The target is a TubC N-terminal docking domain-containing protein from a Bacillota bacterium, possibly just one domain of it. The binding site is mostly helical, with a few loop residues, and mixes nonpolar and charged side chains.

Target sequence: MVQLNAEDIIRGLKRLKSLAKQDILISSRAPDPELWLKTATARKEKYEALITLVEEHGVQRAYQIALDDYASLVALVPPDSDGSLTYAKGEEQALEIFFKTLGLNGDTLQDARSNRVEVGGA

The binder is a nanobody, numbered sequentially along its chain rather than by an antibody scheme.

Starting sequence: QVQLVESGGGLVQAGGSLRLSCAVSGRTLYSSAIGWFRQAPGKEREFVATIDWSTGTTLYADSVKGRFTISRDTAKNMVFLQMNSLKIEDTALYYCAVSLMSPGYPSTDEDYYIYWGQGTQVTVSS

A model of the two together, with the target as the first chain:
């Protein structure tokens, strides 16, 4: 894992949050406006949460919590009557981008997904 | 801006009951867990109970299992903690908190909870 200081990571997360906010604003023009709005909203909110985690707990702890979150995203099941599965897609996008910002490769992301056989913290 | 407002605290005799409420506003709650934590004077804040918003899956601290029940009203964005058979050691400031990093499998670790209310006092007298 690339060791980046917290200030650089927060600055990057703030840029990502701004892009997600812009995607929210233009979502009515998308081919599937509901999908775009919901996934962009999820990314914005996840970047907000990640900024708070880095500020409060530092990069390594935020990364650990984000990995657990990522591993648990498949807990949601059909039907998507309230949009929870669509929202989770946006969360997955945000977390994958965050991990790439930290220098993680696809093998690391696949390992995190494959460890998702248990209910989170008991 | 995200807001959590707790209510329902008060003074109660040992063996009695209270029901705490938490109203959450200012964001969506998809893939969220909403939990209750408590802090007694001079002690660290500790986990009490949590509920996953989408699935309704619950977890309880061993010290409250069987006495406390957490529930949710998805239409009103509210979470409740029914506290029965209260003991003196349940005296604490009770906080409602939202985790946005715990989809589908709620966590007992407070580091996963991003937004916190101001707390509501529960005092159990002998």
């Amino acid at each position: 894992m690339v060791q980046l200081n917290a200030e650089d990571i927060i600055r990057g997360l703030k840029r990502l949050k701004s892009l997600a906010k812009q995607d929210i604003l233009i979502s009515s023009r998308a081919p599937d406006p509901e999908l775009w709005l919901k996934t962009a909203t999820a990314r914005k909110e996840k970047y907000e949460a990640l900024i708070t985690l880095v500020e409060e707990h530092g990069v390594q702890r935020a990364y650990q919590i984000a990995l657990d979150d990522y591993a648990s995203l498949v807990a949601l099941v059909p039907p998507d009557s309230d949009g929870s599965l669509t929202y989770a897609k946006g969360e997955e996008q945000a977390l994958e981008i965050f991990f790439k910002t930290l220098g993680l490769n696809g093998d690391t992301l696949q390992d995190a997904r494959s460890n998702r056989v248990e209910v989170g913290g008991a | 801006q995200v807001q959590l407002v707790e209510s329902g605290g008060g003074l109660v005799q040992a063996g009695g009951s209270l029901r705490l409420s938490c109203a959450v506003s200012g964001r969506t709650l998809y893939s969220s867990a909403i939990g209750w934590f408590r802090q007694a004077p001079g002690k660290e804040r500790e986990f009490v109970a949590t509920i996953d918003w989408s699935t309704g899956t619950t977890l309880y601290a061993d010290s409250v299992k069987g006495r406390f029940t957490i529930s949710r009203d998805t239409a009103k964005n509210m979470v409740f903690l029914q506290m029965n058979s209260l003991k003196i050691e349940d005296t604490a400031l009770y906080y409602c908190a939202v985790s946005l990093m715990s989809p589908g499998y709620p966590s007992t670790d407070e580091d996963y909870y991003i937004y916190w209310g101001q707390g509501t006092q529960v005092t159990v007298s002998s």

All structures and outcomes here are computed, so each verdict on binding is a prediction from a modeled interface, not a measurement. Each variant is built from, and compared with, the current lead.

Q: What do the replacements T55V in CDR2, and L100F and I114V in CDR3, do to the starting design?

A: The variant is predicted to bind better and becomes the current lead. Binder Leu100 had a backbone hydrogen bond to target Lys46 and packed against Ala49. Phe100 keeps both and also nestles among target Lys46, Leu50, Leu53, Ile65, Ala66 and Asp69. Binder Val114 loses touch with target Thr52, position 55 makes no lasting contact, and binder Arg27 loses its salt bridge to target Glu45. Filling a largely nonpolar pocket with the ring is the likeliest benefit, though it is not tested alone.

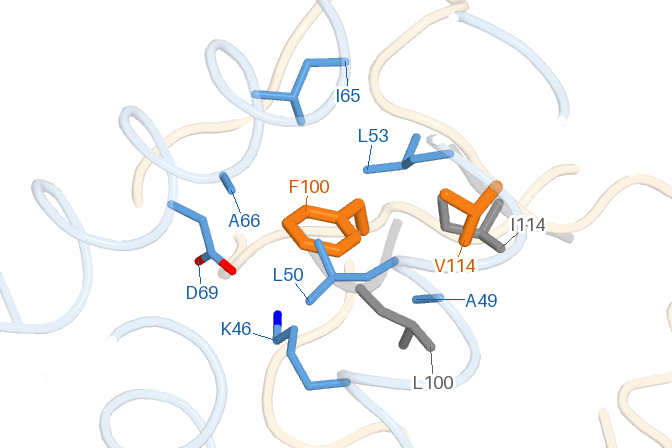
L100F and I114V near target Lys46, Ala49, Leu53 and Ile65, with old side chains gray, new ones orange and target residues blue. In every panel, a dashed line is a polar contact in that particular model; the text goes by what most predictions agree on, which may be fewer bonds.

Q: How does M101I, next door in CDR3, fare?

A: It is predicted to bind far worse. Binder Met101 lies against target Asp68 and Asp69, whereas Ile101 leaves Asp68 for Ala49, Leu53 and Ile65. Phe100 occupies that surface in the current lead, so the branched side chain may compete with it here.

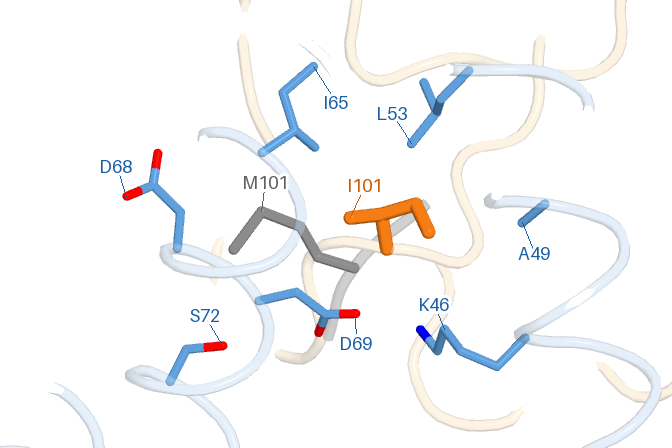
M101I beside target Ala49, Leu53, Ile65, Asp68 and Asp69.

Q: What follows from S31T in CDR1 with P103S and P106R in CDR3?

A: Together they are predicted to strengthen binding, and all are carried forward. Binder Thr31 lacks the serine's hydrogen bond to target Glu91 in this model, Ser103 only grazes target Ser72, and Arg106 makes no stable contact. The gains are nearby: binder Ser102 hydrogen-bonds to target Asp69 and packs against Leu73, while binder Tyr105 meets target Ser72. Removing the rigid prolines may let the loop settle closer.

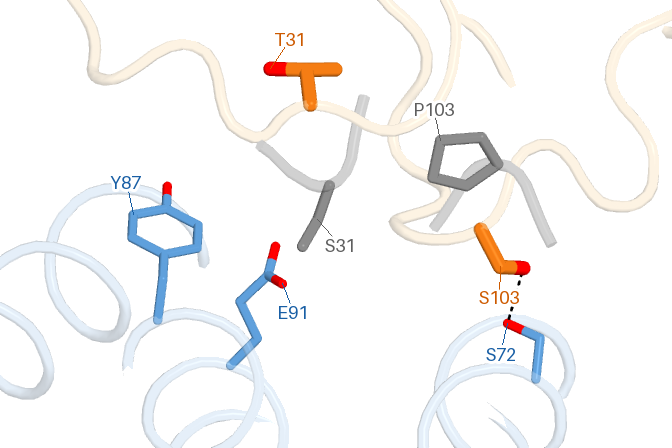
S31T and P103S with target Ser72, Tyr87 and Glu91.

Q: What is the effect of Y30W in CDR1?

A: Predicted binding is about the same, and the current lead stays. Binder Tyr30 hydrogen-bonds to target Lys38 and rests on Asp82, Ser84 and Tyr87. Trp30 gives up the bond and trades Asp82 for Gly83, keeping the rest, which suggests that aromatic packing matters more than the hydroxyl.

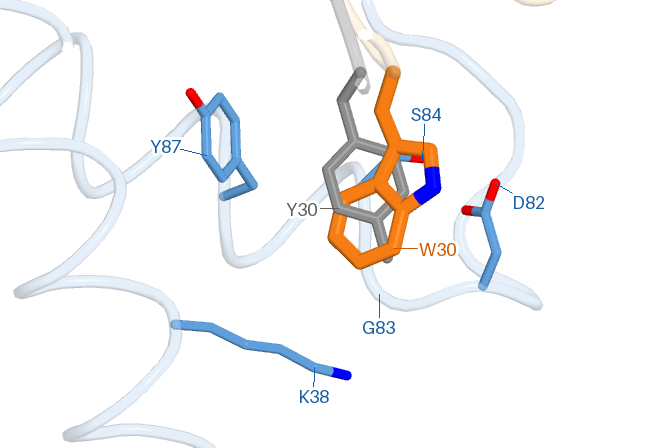
Y30W among target Lys38, Asp82, Gly83, Ser84 and Tyr87.

Q: And Y30W combined with Y105K and Y115I in CDR3?

A: This variant is much less likely to bind, by the model. Binder Trp30 still packs against target Ser84 and Tyr87, plus Lys38. However, binder Lys105 loses target Ser72, Ile115 loses the tyrosine's packing and hydrogen bond to the backbone of target Ala49, and binder Ser102 leaves target Leu73. Since Y30W alone is neutral, suspicion falls on the CDR3 replacements.

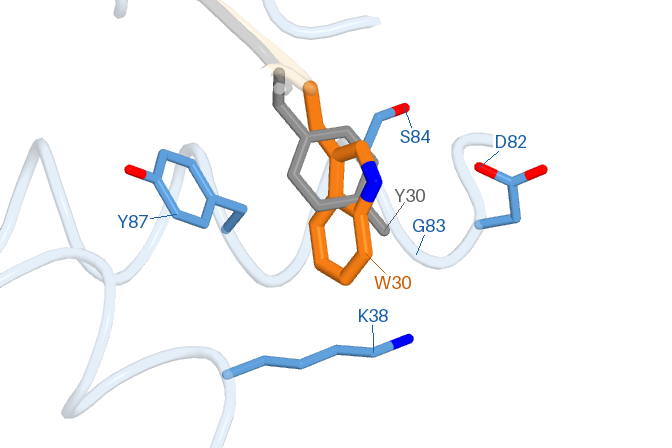
Y30W with target Lys38, Ser84 and Tyr87.

Q: What happens with R27K in CDR1 and F100W and D111E in CDR3?

A: They are predicted to impair binding severely. Binder Lys27 only brushes target Glu45 and Tyr87, where arginine packed and hydrogen-bonded, respectively. Trp100 loses packing against target Lys46, Ala49 and Leu50, perhaps being too bulky. Glu111 keeps the salt bridge to target Arg61 but leaves His57. Elsewhere, binder Asp109 loses its bridge to Arg61 and Tyr30 its bond to target Lys38. No single replacement can be blamed.

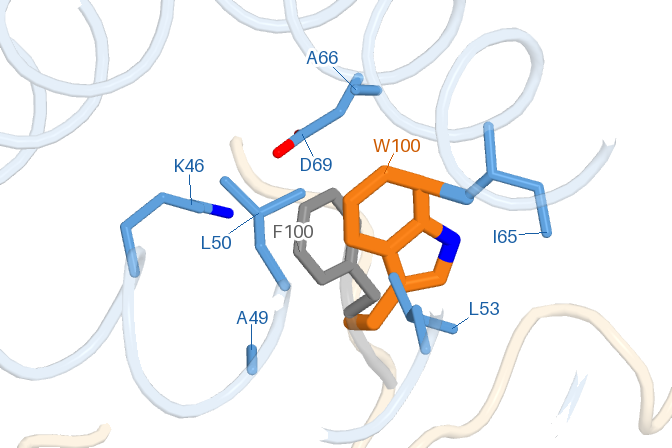
F100W among target Lys46, Ala49, Leu50, Leu53 and Ile65.

Q: How does S54R in CDR2 compare?

A: It is predicted to improve binding, giving a new current lead. Binder Ser54 had no lasting contact, while the longer Arg54 packs against target Ser84. That extra reach plausibly outweighs two losses: binder Arg27's hydrogen bond to target Tyr87 and binder Tyr105's contact with target Ser72.

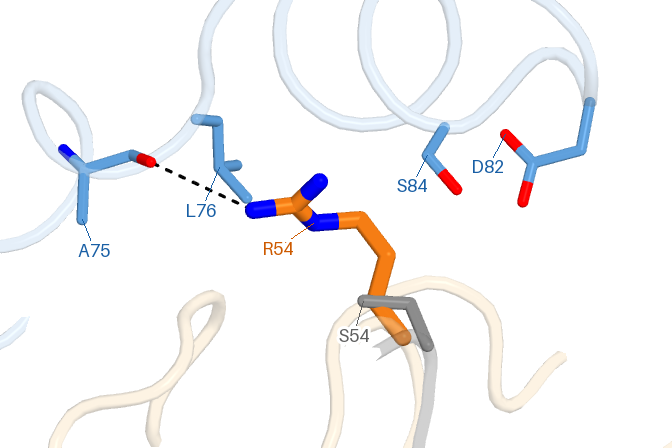
S54R near target Leu76, Asp82 and Ser84.

Q: What does F100Y do in CDR3?

A: The model predicts weaker binding. Binder Tyr100 packs against the same residues as phenylalanine but loses the backbone hydrogen bond to target Lys46, and binder Tyr115 loses its bond to target Ala49. A hydroxyl is costly to bury in nonpolar surroundings and may nudge the loop out of place.

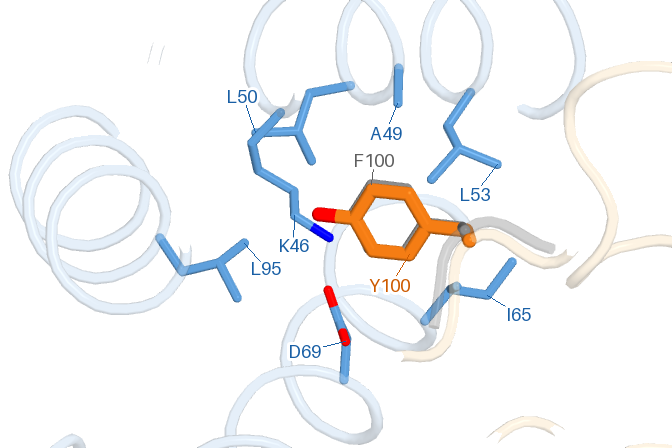
F100Y among target Lys46, Leu50, Leu53, Ile65 and Leu95.

Q: What about M101I, Y105R and E110P, all in CDR3?

A: Predicted binding is essentially unchanged, so none is adopted. Binder Ile101 now lies against target Asp68 and Asp69, just as methionine does. Arg105 gains contact with target Ser72, and position 110 remains off the interface. The earlier penalty for isoleucine thus appears to depend on the surrounding sequence.

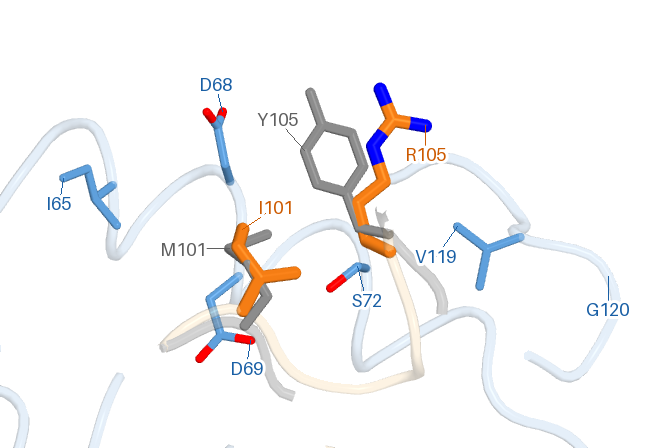
M101I and Y105R near target Asp68, Asp69 and Ser72.

Q: How does T108S in CDR3 turn out?

A: The variant is predicted to bind about as well as the current lead, which is retained. Neither side chain makes a stable target contact. Binder Arg54 picks up target Leu85 and binder Tyr105 picks up target Asp68, without evident benefit.

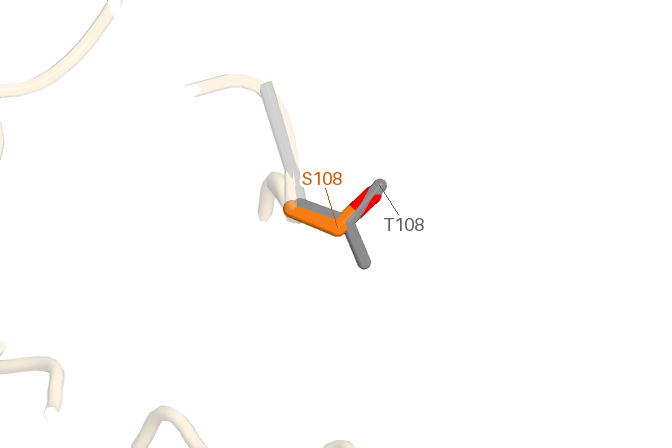
T108S, with no target residue close enough to be drawn.

Q: What comes of F100V, Y105R and Y112L in CDR3?

A: A large drop in binding is predicted. Binder Val100 merely skims target Lys46, Ala49 and Asp69, probably too short to fill the pocket. Leu112 keeps target Ile65 but loses the tyrosine's packing and hydrogen bond with Asp68. Arg105, tolerated in an earlier combination, makes only glancing contacts.

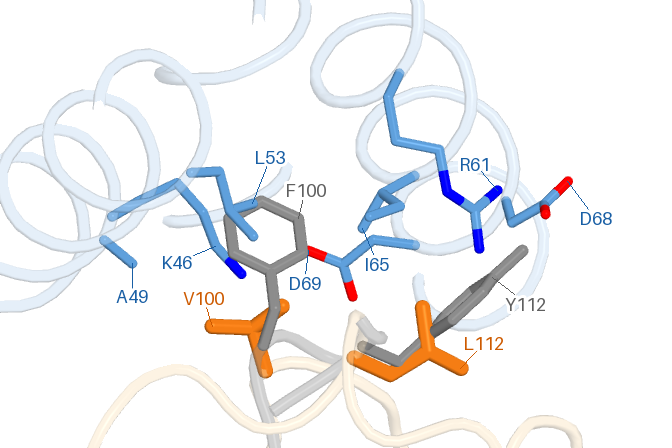
F100V and Y112L with target Lys46, Ala49, Leu53, Ile65 and Asp68.

Q: How do F100N, S102I and Y112H in CDR3 perform?

A: They are predicted to weaken binding greatly, and the model cannot place the nanobody reliably, so the new contacts are unknown. Chemically, binder Asn100 offers a small polar group to a greasy pocket, Ile102 lacks the hydroxyl that bonded to target Asp69, and His112 may not reach target Asp68. Any of these could contribute.

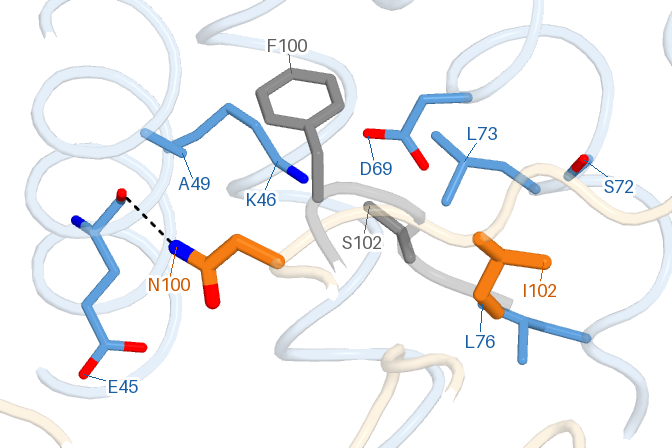
F100N and S102I with target Lys46, Ala49, Asp69 and Leu73.

Q: What results from R54N in CDR2 with F100L and T108S in CDR3?

A: By the model, binding becomes far less likely. Binder Asn54 only grazes target Ser84 and its neighbors. Leu100 holds on to just target Leu53 and Asp69, losing the backbone bond to Lys46. New packing of binder Thr31 against target Glu91 does not compensate. T108S is neutral alone, which points to the other two replacements.

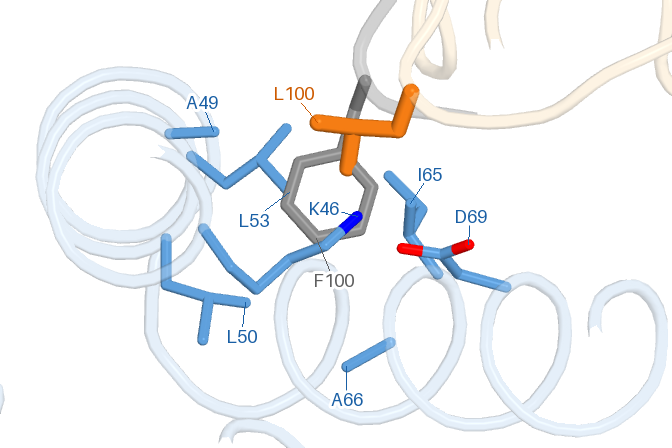
F100L among target Lys46, Ala49, Leu53, Ile65 and Asp69.

Q: What does Y30S do in CDR1?

A: It is predicted to bind much worse. Binder Ser30 loses the bond to target Lys38 and the packing against Gly83 and Ser84, and scarcely reaches Tyr87. Binder Thr28 also loses its hydrogen bonds to target Glu45, as does Tyr115 its bond to target Ala49. Given that tryptophan is tolerated, a large ring here seems to brace the wider interface.

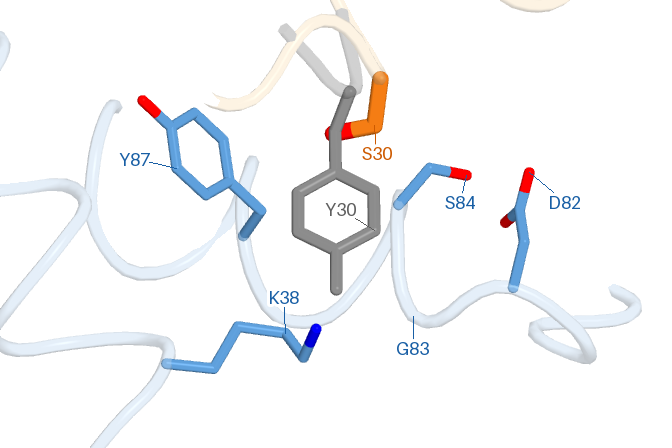
Y30S beside target Lys38, Gly83, Ser84 and Tyr87.

Q: What is the effect of T28I in CDR1 with S103A and Y112E in CDR3?

A: Binding is predicted to be greatly impaired, with no trustworthy bound arrangement to inspect. Binder Ile28 cannot reproduce threonine's side-chain hydrogen bond to target Glu45, and Glu112 would put a negative charge where tyrosine bonded to target Asp68. Ser103 had only a faint contact to lose. These explanations are inferences from the current lead.

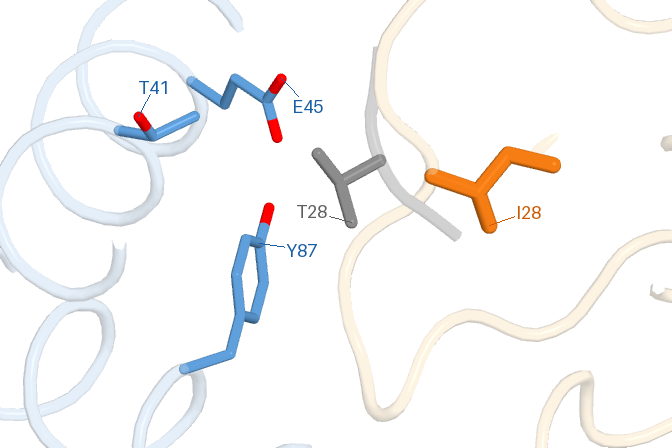
T28I, laid onto the earlier design's pose, with target Thr41, Glu45 and Tyr87.

The best design overall carries S31T, S54R, T55V, L100F, P103S, P106R and I114V. It is predicted to bind far better than the start, with a confidently modeled interface in which binder Thr31 does hydrogen-bond to target Glu91.

Final sequence: QVQLVESGGGLVQAGGSLRLSCAVSGRTLYTSAIGWFRQAPGKEREFVATIDWRVGTTLYADSVKGRFTISRDTAKNMVFLQMNSLKIEDTALYYCAVSFMSSGYRSTDEDYYVYWGQGTQVTVSS

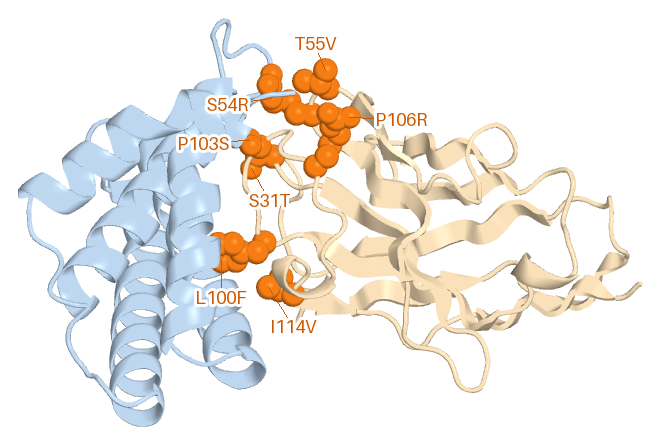
The final complex, with the target pale blue, the binder pale orange and side chains differing from the start as orange spheres.

For this target, the predictions favor phenylalanine at binder position 100, filling the pocket around target Ala49, Leu50, Leu53 and Ile65. They also favor a large aromatic at binder position 30 against target Ser84 and Tyr87, and a long arginine at binder position 54 reaching Ser84.

Polar contacts surround these anchors, though none is tested by a single replacement. Binder Thr28, Ser102 and Tyr112 offer hydroxyls to target Glu45, Asp69 and Asp68, respectively. Binder Tyr115 bonds to the target backbone at Ala49, and binder Asp109 and Asp111 pair with target Arg61.

The predictions argue against shrinking binder position 30, adding a hydroxyl at 100, or assuming isoleucine is safe at 101. Combinations that put smaller or bulkier residues at 100, or remove Tyr112 or Tyr115, also fare badly in the model.